# Editing a nanobody against a Bacillales DUF2442 protein

The nanobody covers a mixed surface on its target, a DUF2442 domain-containing protein from Bacillales: an exposed strand with neighboring loops and helices, where hydrophobic side chains lie among acidic ones.

Target sequence: MILINKVDPIPGMDGWLLIDFTDGSKKFVDIKPHMEGVLEQLKDREFFGKVFVDNELKTVTWPGELDLDPDQLYREGIDLIEIKKMIEVAKDNNFLERA

Starting nanobody: QVQLQESGGGLVQAGGSLRLSCAASGRTFNLNFRGWYRQAPGKEREFVATIMYDGKANYADSVKGRFTISRDNAKNTVYLQMNSLKPEDTAVYYCAAVKYLSLYFRYDDPAEYDYWGQGTQVTVSS

Computed backbone of the complex, before any changes:
């Protein structure tokens, strides 16, 4: 079972998290598409920043027991290794510098 | 392991009231979504009410204005106050809870709930 060791909001990227999973992978997850219903309160930037890992459930949560499904976070996450590869490819072709 | 136990069911005349309780045990955390479902004979389990950890509640249209869900987080207990009871409210009432919130969570879908109580019978006579 994949669980979560660490979570951090990403400065400058509202609604994004960097998550360290127990398998050693690190993934970026965009929470913005899910900020409705029970999670609508996450639209408040100050409240979003109160994110932490629950020691018992080993998952991403916020005050008020908003314990997210770690398997869904894992499946939706964008692997940091894949992002690093994309950046290296773009640098070789000057894609990032064209903007 | 989380265990849920309902209590407070019974026989009541139409127009009467009952208060159901659902105590949770086994884990130290409070489960965010706690809810009540009911099942009448020959029918599917139907959503009644749900309450979030912060006290926000949602109700089925058939019970709005008559039922009130509440929670005592210190006692890890959820209550359903049922007023103005009708014979059509006769059912086994189940409490339910969610372990993890899915990113596509629907509070009125019974498949979202991981923990269920044994049920308590509510019978409303005319």
């Amino acid at each position: 079972m994949i669980l979560i060791n660490k979570v951090d909001p990403i400065p400058g990227m509202d609604g994004w998290l960097l998550i360290d999973f127990t398998d050693g992978s690190k993934k970026f997850v965009d929470i913005k598409p899910h900020m409705e219903g029970v999670l609508e309160q996450l639209k408040d930037r100050e409240f979003f920043g109160k994110v932490f890992v629950d020691n018992e459930l080993k998952t991403v949560t916020w005050p008020g027991e908003l314990d997210l499904d770690p398997d869904q976070l894992y499946r939706e996450g964008i692997d940091l290794i894949e992002i690093k590869k994309m950046i290296e490819v773009a640098k070789d072709n000057n894609f990032l510098e064209r903007a | 392991q989380v265990q849920l136990q309902e209590s407070g069911g019974g026989l009541v005349q139409a127009g009467g009231s009952l208060r159901l309780s659902c105590a949770a045990s086994g884990r130290t955390f409070n489960l965010n979504f706690r809810g009540w479902y009911r099942q009448a004979p020959g029918k599917e389990r139907e959503f009644v009410a749900t309450i979030m950890y912060d006290g926000k509640a949602n109700y089925a249209d058939s019970v709005k204005g008559r039922f009130t869900i509440s929670r005592d987080n210190a006692k890890n207990t959820v209550y359903l106050q049922m007023n103005s009871l009708k014979p059509e409210d006769t059912a086994v009432y189940y409490c339910a809870a969610v372990k993890y919130l899915s990113l596509y969570f629907r509070y009125d879908d019974p498949a979202e709930y991981d923990y269920w109580g044994q049920g308590t019978q509510v019978t409303v006579s005319s």

At the start, the binder's CDR3 loop pairs with the backbone of target D67 and D69, CDR1 lies by target E56, L57 and E65, and CDR2 meets target V38, G64 and E65. Each candidate is made from the best design so far, the incumbent, and compared with it. All structures and outcomes here are computed predictions, not laboratory measurements.

## 1. F29N and Y53R

Together, F29N in CDR1 and Y53R in CDR2 are predicted to be severely damaging. In the incumbent, F29 rests against target L57 and Y53 against target G64 and E65. The candidate has no reliable pose. Replacing both rings with polar groups plausibly costs packing, but neither edit can be blamed alone.

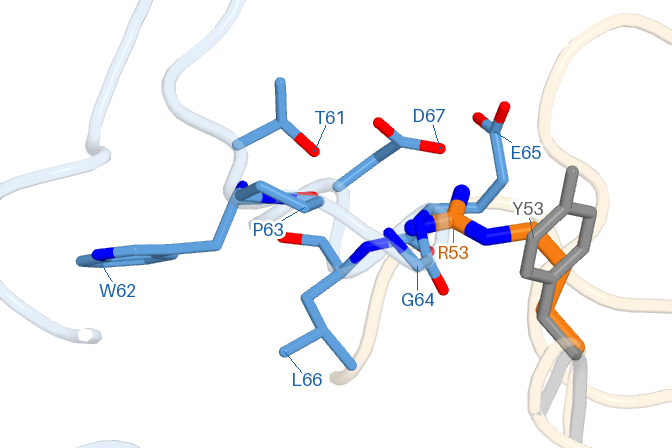
Y53R is overlaid on the incumbent's pose near target G64 and E65, with the old side chain gray, the new one orange and target residues blue. Only one of the repeated predictions is pictured each time, with dashes for its possible hydrogen bonds; the text goes by what most predictions agree on, which may be fewer bonds.

## 2. F33Y and Y100W

Pairing F33Y in CDR1 with Y100W in CDR3 is predicted to be highly damaging. Binder F33 touches target V38, while binder Y100 sits among target L57, T59, L68, D69 and P70 and hydrogen bonds to the L57 backbone. Both replacements are larger, so crowding is possible, though the model cannot place the candidate well enough to tell.

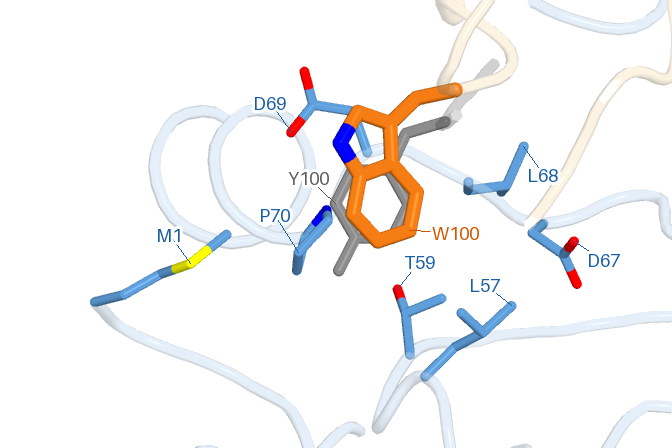
Y100W is shown among target L57, T59, L68, D69 and P70.

## 3. L101N

The CDR3 edit L101N is predicted to be severely damaging. The leucine packs against target V38 and L66 while its backbone pairs with target D67 and D69. Asparagine is similar in size and could make the same backbone bonds, yet no convincing complex forms. This suggests that the patch needs a hydrophobic side chain over it.

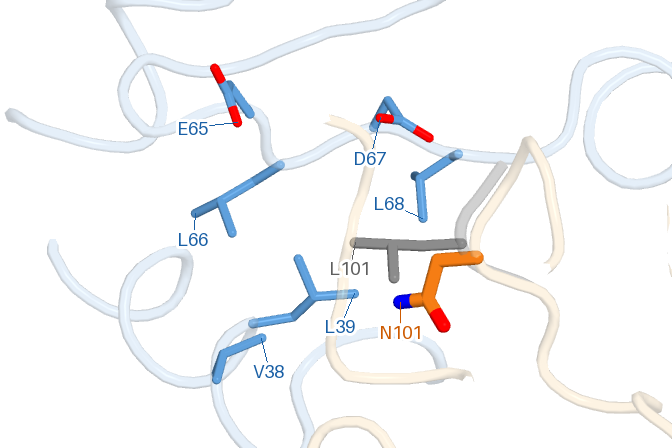
L101N appears beside target V38, L66 and D67.

## 4. Y100F

Y100F is predicted to be strongly damaging. It removes only the hydroxyl, the group that bonds to the backbone of target L57, and the pose becomes uncertain. A ring alone is apparently insufficient, whether because of that bond or because a polar tip suits these surroundings.

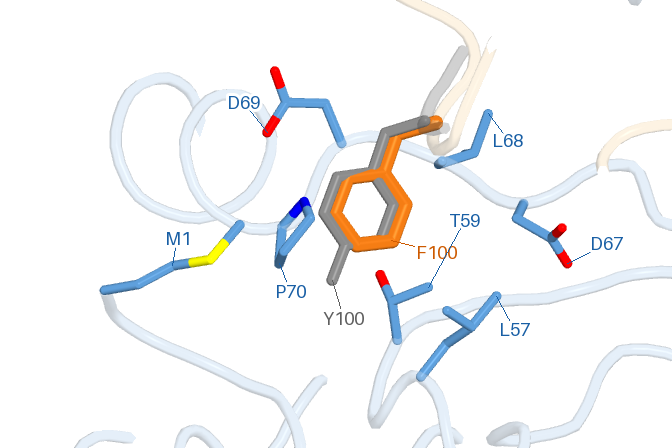
Y100F is drawn with target L57, T59 and P70.

## 5. L31R, M52Q and Y107E

L31R, M52Q and Y107E, one in each CDR, are predicted to be tolerated, with no real change, so the incumbent stays. Binder R31 gains a salt bridge to target E65 where leucine had no steady partner, but Q52 only grazes target V38, which methionine packed against. Binder position 107 makes no lasting contact either way.

Elsewhere, binder Y104 gains packing on target Q72, while L103 loses its backbone bond to target H34 and its packing on target E76. The gains and losses may cancel.

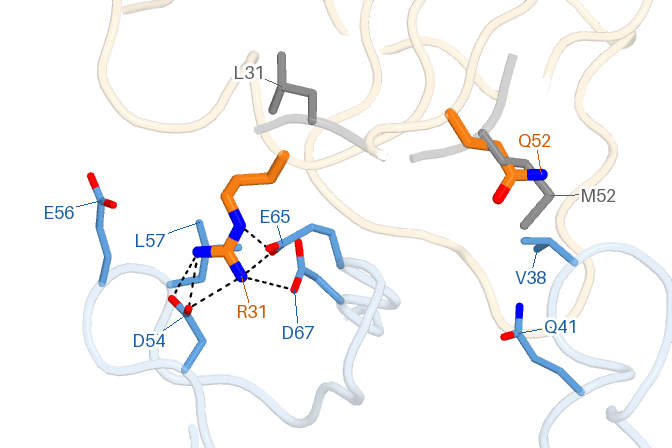
L31R and M52Q are shown with target E65, V38 and Q41.

## 6. Y100I, Y104F and F105V

The CDR3 edits Y100I, Y104F and F105V are predicted to be very damaging as a set. They remove the hydroxyls that bond to the target's L57 backbone and to its E76, and shrink a side chain that brushes target V38. No dependable pose results. Given candidate 4, losing Y100 could be enough to explain this.

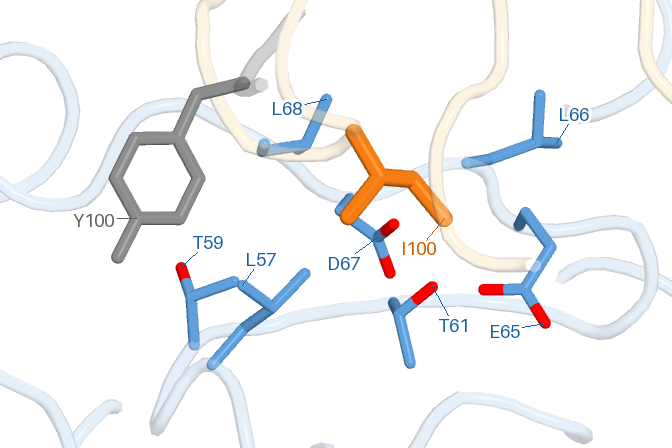
Y100I is laid onto the incumbent's pose near target L57, T59 and L68.

## 7. T28R, L101I and Y104D

T28R in CDR1, with L101I and Y104D in CDR3, is predicted to be advantageous, and all three edits carry forward. R28 packs against target E56 where threonine made a hydrogen bond. I101 keeps the backbone pairing and the contact with target L66, but not that with V38. D104 hydrogen bonds to target H34, replacing tyrosine's packing there and its bond to target E76.

These contacts do not readily explain the gain: D104 puts a negative charge near target E76, and binder L103 loses its bond to target H34 and its packing on E76.

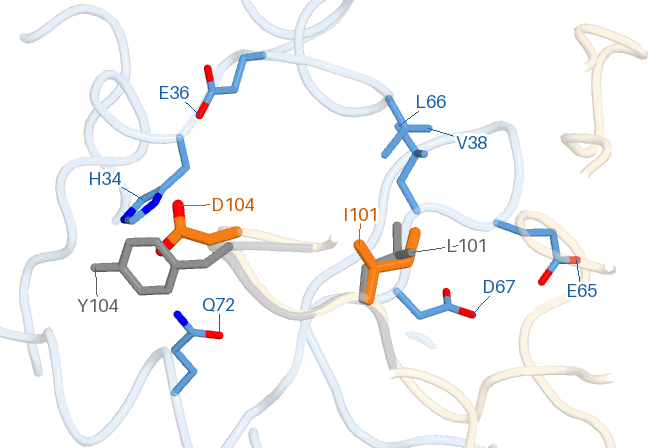
L101I and Y104D appear with target H34, V38 and L66.

## 8. L31K and M52I

Combining L31K and M52I is predicted to be advantageous, giving a new incumbent. L31 only skimmed target E65, whereas K31 bonds to it through the binder's backbone. I52 keeps the packing on target V38. Next door, binder Y53 trades its packing on target E65 for Q41 and L66, and hydrogen bonds to Q41. That rearrangement may help, as may a positive charge near an acidic surface, but the edits are not tested separately.

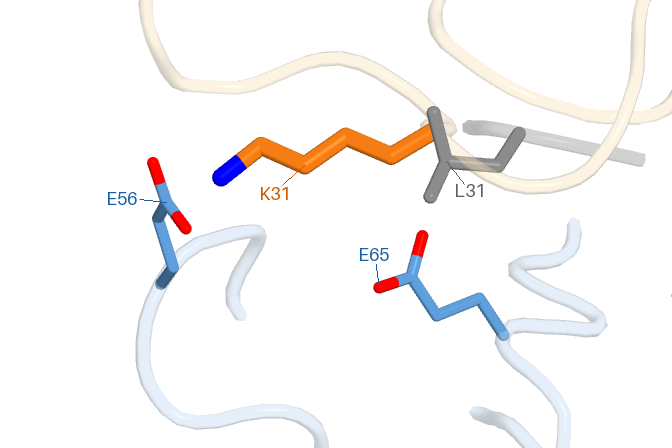
L31K is shown near target E56 and E65.

## 9. N30S

N30S in CDR1 is predicted to be damaging. Serine preserves the hydrogen bonds to target D67 and the E65 backbone, but loses asparagine's packing against E65. The fuller shape of asparagine therefore seems to contribute something beyond its bonds.

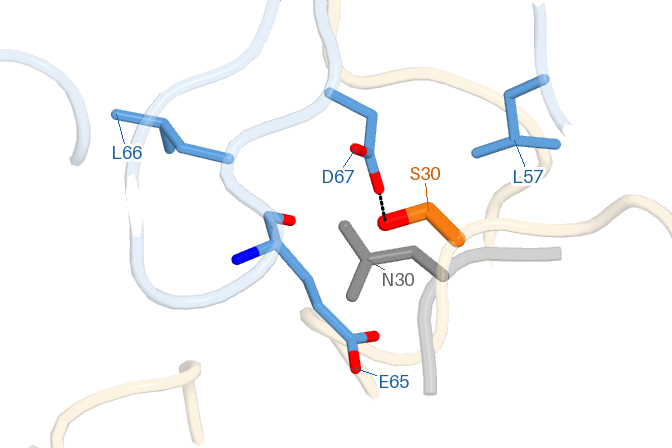
N30S is drawn beside target E65 and D67.

## 10. Y53K, K99Y and Y100W

The candidate with Y53K, K99Y and Y100W is predicted to be severely damaging. K53 gives up tyrosine's contacts with target Q41, G64 and L66. In CDR3, Y99 leans on target L57 as lysine did. W100 reaches target M1, L3 and D67, but loses both the packing and the hydrogen bond at L57. Its wider reach evidently does not rescue the combination.

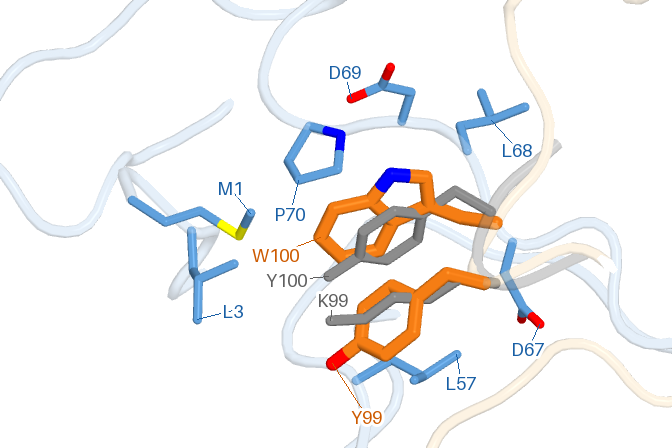
Y100W and K99Y are shown with target M1, L3, L57 and P70.

## 11. N30K and I52V

N30K with I52V is predicted to be damaging. K30 loses asparagine's hydrogen bonds to target E65 and D67, and the shorter V52 scarcely reaches target V38. Binder K31 gains a salt bridge to target D54 but drops its bond to E65, and binder N32 loses its bond to target G64. Added positive charge seems a poor substitute for this network, though the lost packing may also matter.

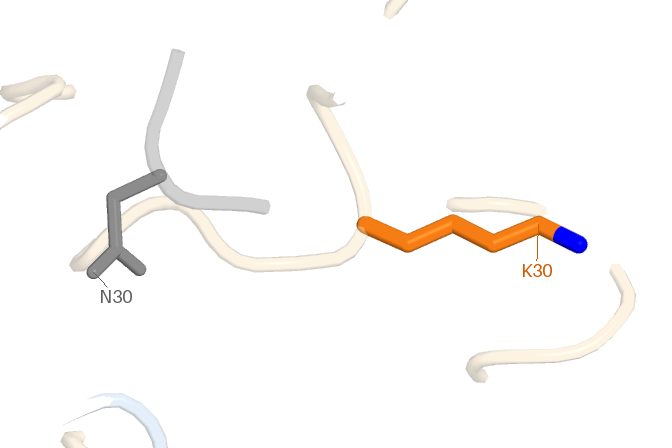
N30K is shown with the old binder laid onto the new pose and no target residue close enough to draw.

## 12. R27N and L103N

R27N in CDR1 and L103N in CDR3 are jointly predicted to be highly damaging. L103 nestles among target H34, L68, Q72 and L73. N103 keeps only H34 of these, bonding instead to target E36 and the P33 backbone. N27 packs against target E56, which arginine barely met, and binder K31 gains a salt bridge there, while binder R28, I52 and Y100 each lose a contact. Vacating the leucine's hydrophobic site is a likely cause, though it is not isolated.

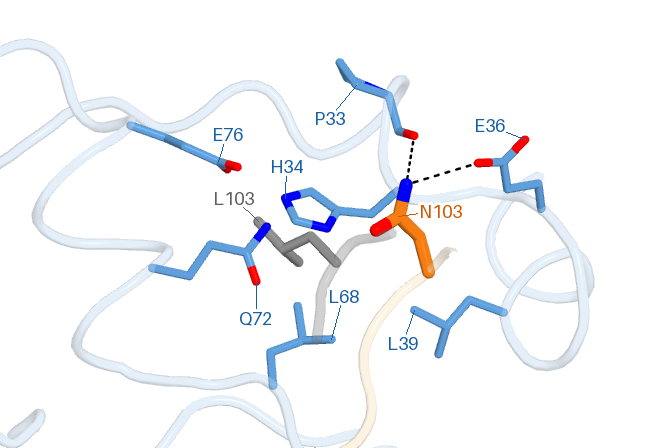
L103N appears among target P33, H34, E36, L68 and Q72.

## 13. I101Y

I101Y is predicted to be advantageous and joins the incumbent. Tyrosine keeps the backbone pairing with target D67 and D69 and covers target V38 as well as L66. Binder Y53 also settles against V38, as binder F33 and I52 leave it. The ring plausibly covers this hydrophobic patch better, consistent with the damage from asparagine in candidate 3.

Binder Y100 loses its bond to target L57 here, so that bond is not essential in every context.

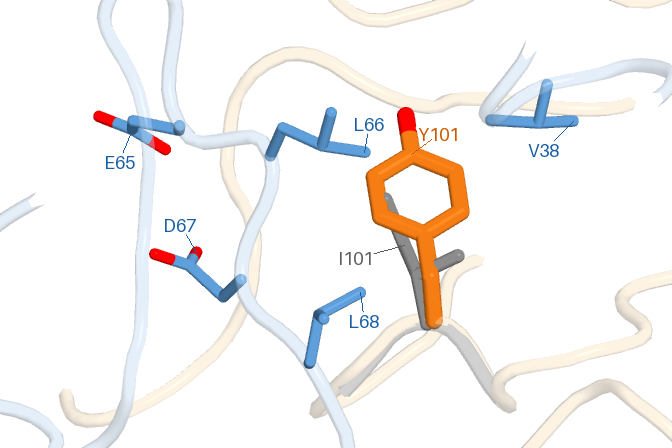
I101Y is drawn with target V38, L66 and D67.

## 14. Y100E

Y100E is predicted to be severely damaging. The incumbent's ring lies against target L57, T59 and the stretch from D67 to P70. With glutamate, the model finds no trustworthy arrangement. Lost ring packing and repulsion from target D67 and D69 are both reasonable explanations.

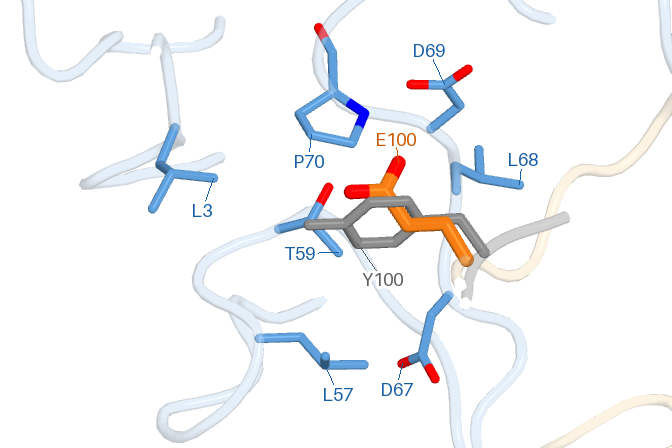
Y100E is overlaid on the incumbent's pose near target L57, D67, D69 and P70.

## 15. N30I, Y53V and Y101G

Making N30I, Y53V and Y101G at once is predicted to be very damaging. The edits remove the amide that bonds to target E65 and D67, along with both tyrosines covering target V38 and L66. The candidate cannot be placed with confidence, and with all three CDRs altered, each edit's share is unknown.

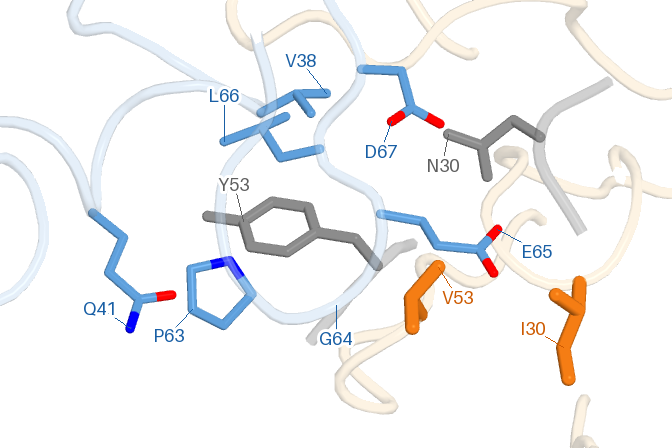
Y53V and N30I are laid onto the incumbent's pose by target V38, Q41, E65 and D67.

## 16. R27S

R27S is predicted to be damaging. In this incumbent, R27 forms a salt bridge with target E56, whereas serine finds no steady partner. Binder R28, N30 and Y53 also lose hydrogen bonds to target E56, D67 and V38, respectively. The arginine may thus help hold the wider interface in position.

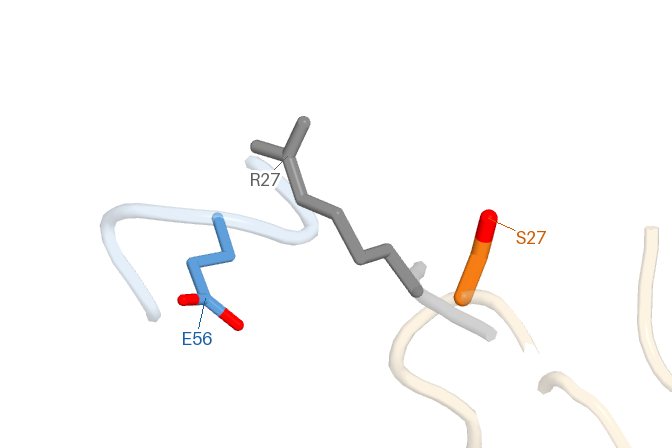
R27S is shown with target E56.

## 17. F29L

F29L is predicted to be strongly damaging. F29 only brushes target L57 and E65, and leucine still brushes E65, so direct contacts do not explain the size of the effect. Other residues shift: binder Y53 loses its hold on target V38, binder N32 swaps a bond to target G64 for one to E65, and binder R28 and Y100 gain contacts with target L57. The phenylalanine may support the shape of CDR1, which would also fit candidate 1.

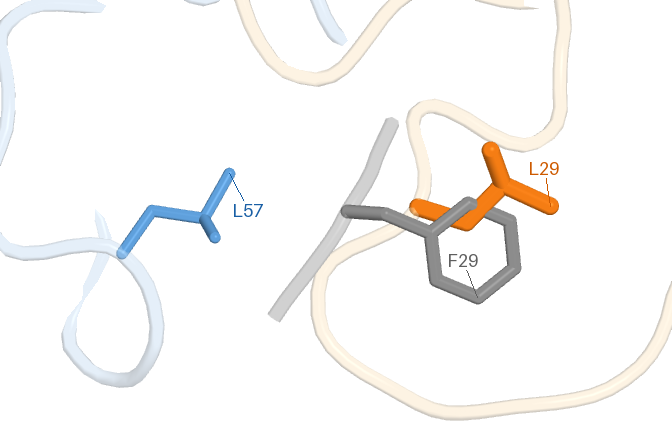
F29L appears next to target L57.

## 18. Y53R, Y101W and F105L

Y53R, Y101W and F105L together are predicted to be severely damaging. All three original rings pack against target V38, and Y53 also bonds to its backbone and to target Q41. No credible pose emerges. Changing charge and shape at once probably disrupts this aromatic cluster, but it does not show how W101 would fare alone.

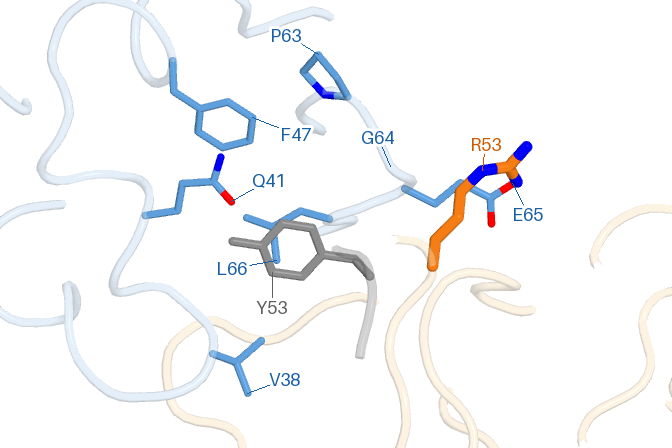
Y53R is overlaid on the incumbent's pose near target V38, Q41 and L66.

## 19. R28K and F105Y

R28K plus F105Y is predicted to be highly damaging. R28 packs against target E56 and bonds to it through the binder's backbone, while F105 rests on target V38. Both edits are conservative, yet the pose is left unresolved. Lysine may pack differently, or the new hydroxyl may fit poorly; the contacts cannot settle which.

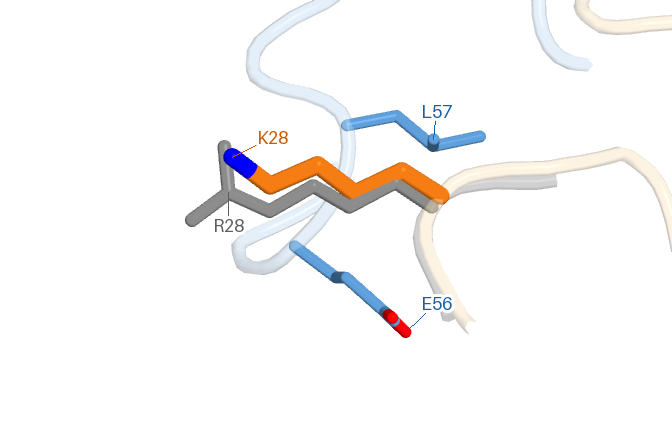
R28K is drawn beside target E56 and L57.

## What this target wants from a binder

The best design is candidate 13, carrying T28R, L31K, M52I, L101Y and Y104D relative to the start. It is predicted to be far better than the starting nanobody, and its interface is modelled with confidence.

Final nanobody: QVQLQESGGGLVQAGGSLRLSCAASGRRFNKNFRGWYRQAPGKEREFVATIIYDGKANYADSVKGRFTISRDNAKNTVYLQMNSLKPEDTAVYYCAAVKYYSLDFRYDDPAEYDYWGQGTQVTVSS

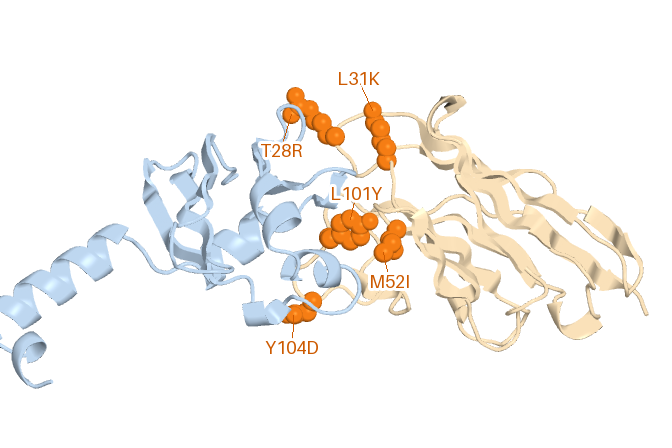
The whole final complex has the target in pale blue and the binder in pale orange, with side chains that differ from the start as orange spheres.

The predictions favor a CDR3 that pairs its backbone with target D67 and D69 and packs closely around them. Binder position 100 wants tyrosine, and even phenylalanine is a poor substitute. Position 101 wants a side chain that covers target V38 and L66, with tyrosine the best tried. Binder Y53 and F105 complete that aromatic cluster, and L103 fills the site by target H34, L68 and L73, although these three are tested only in combined edits.

Along the target's acidic E56, E65 and D67, the predictions favor a positively charged, hydrogen-bonding CDR1, with arginine at 27 and asparagine at 30. Binder R28 and K31 fit that pattern, with less direct support. F29 is best kept despite its slight contact. The changes to avoid are small polar or charged side chains at the main packing positions, shorter ones at 27 and 30, and swaps assumed safe merely because the residues look alike.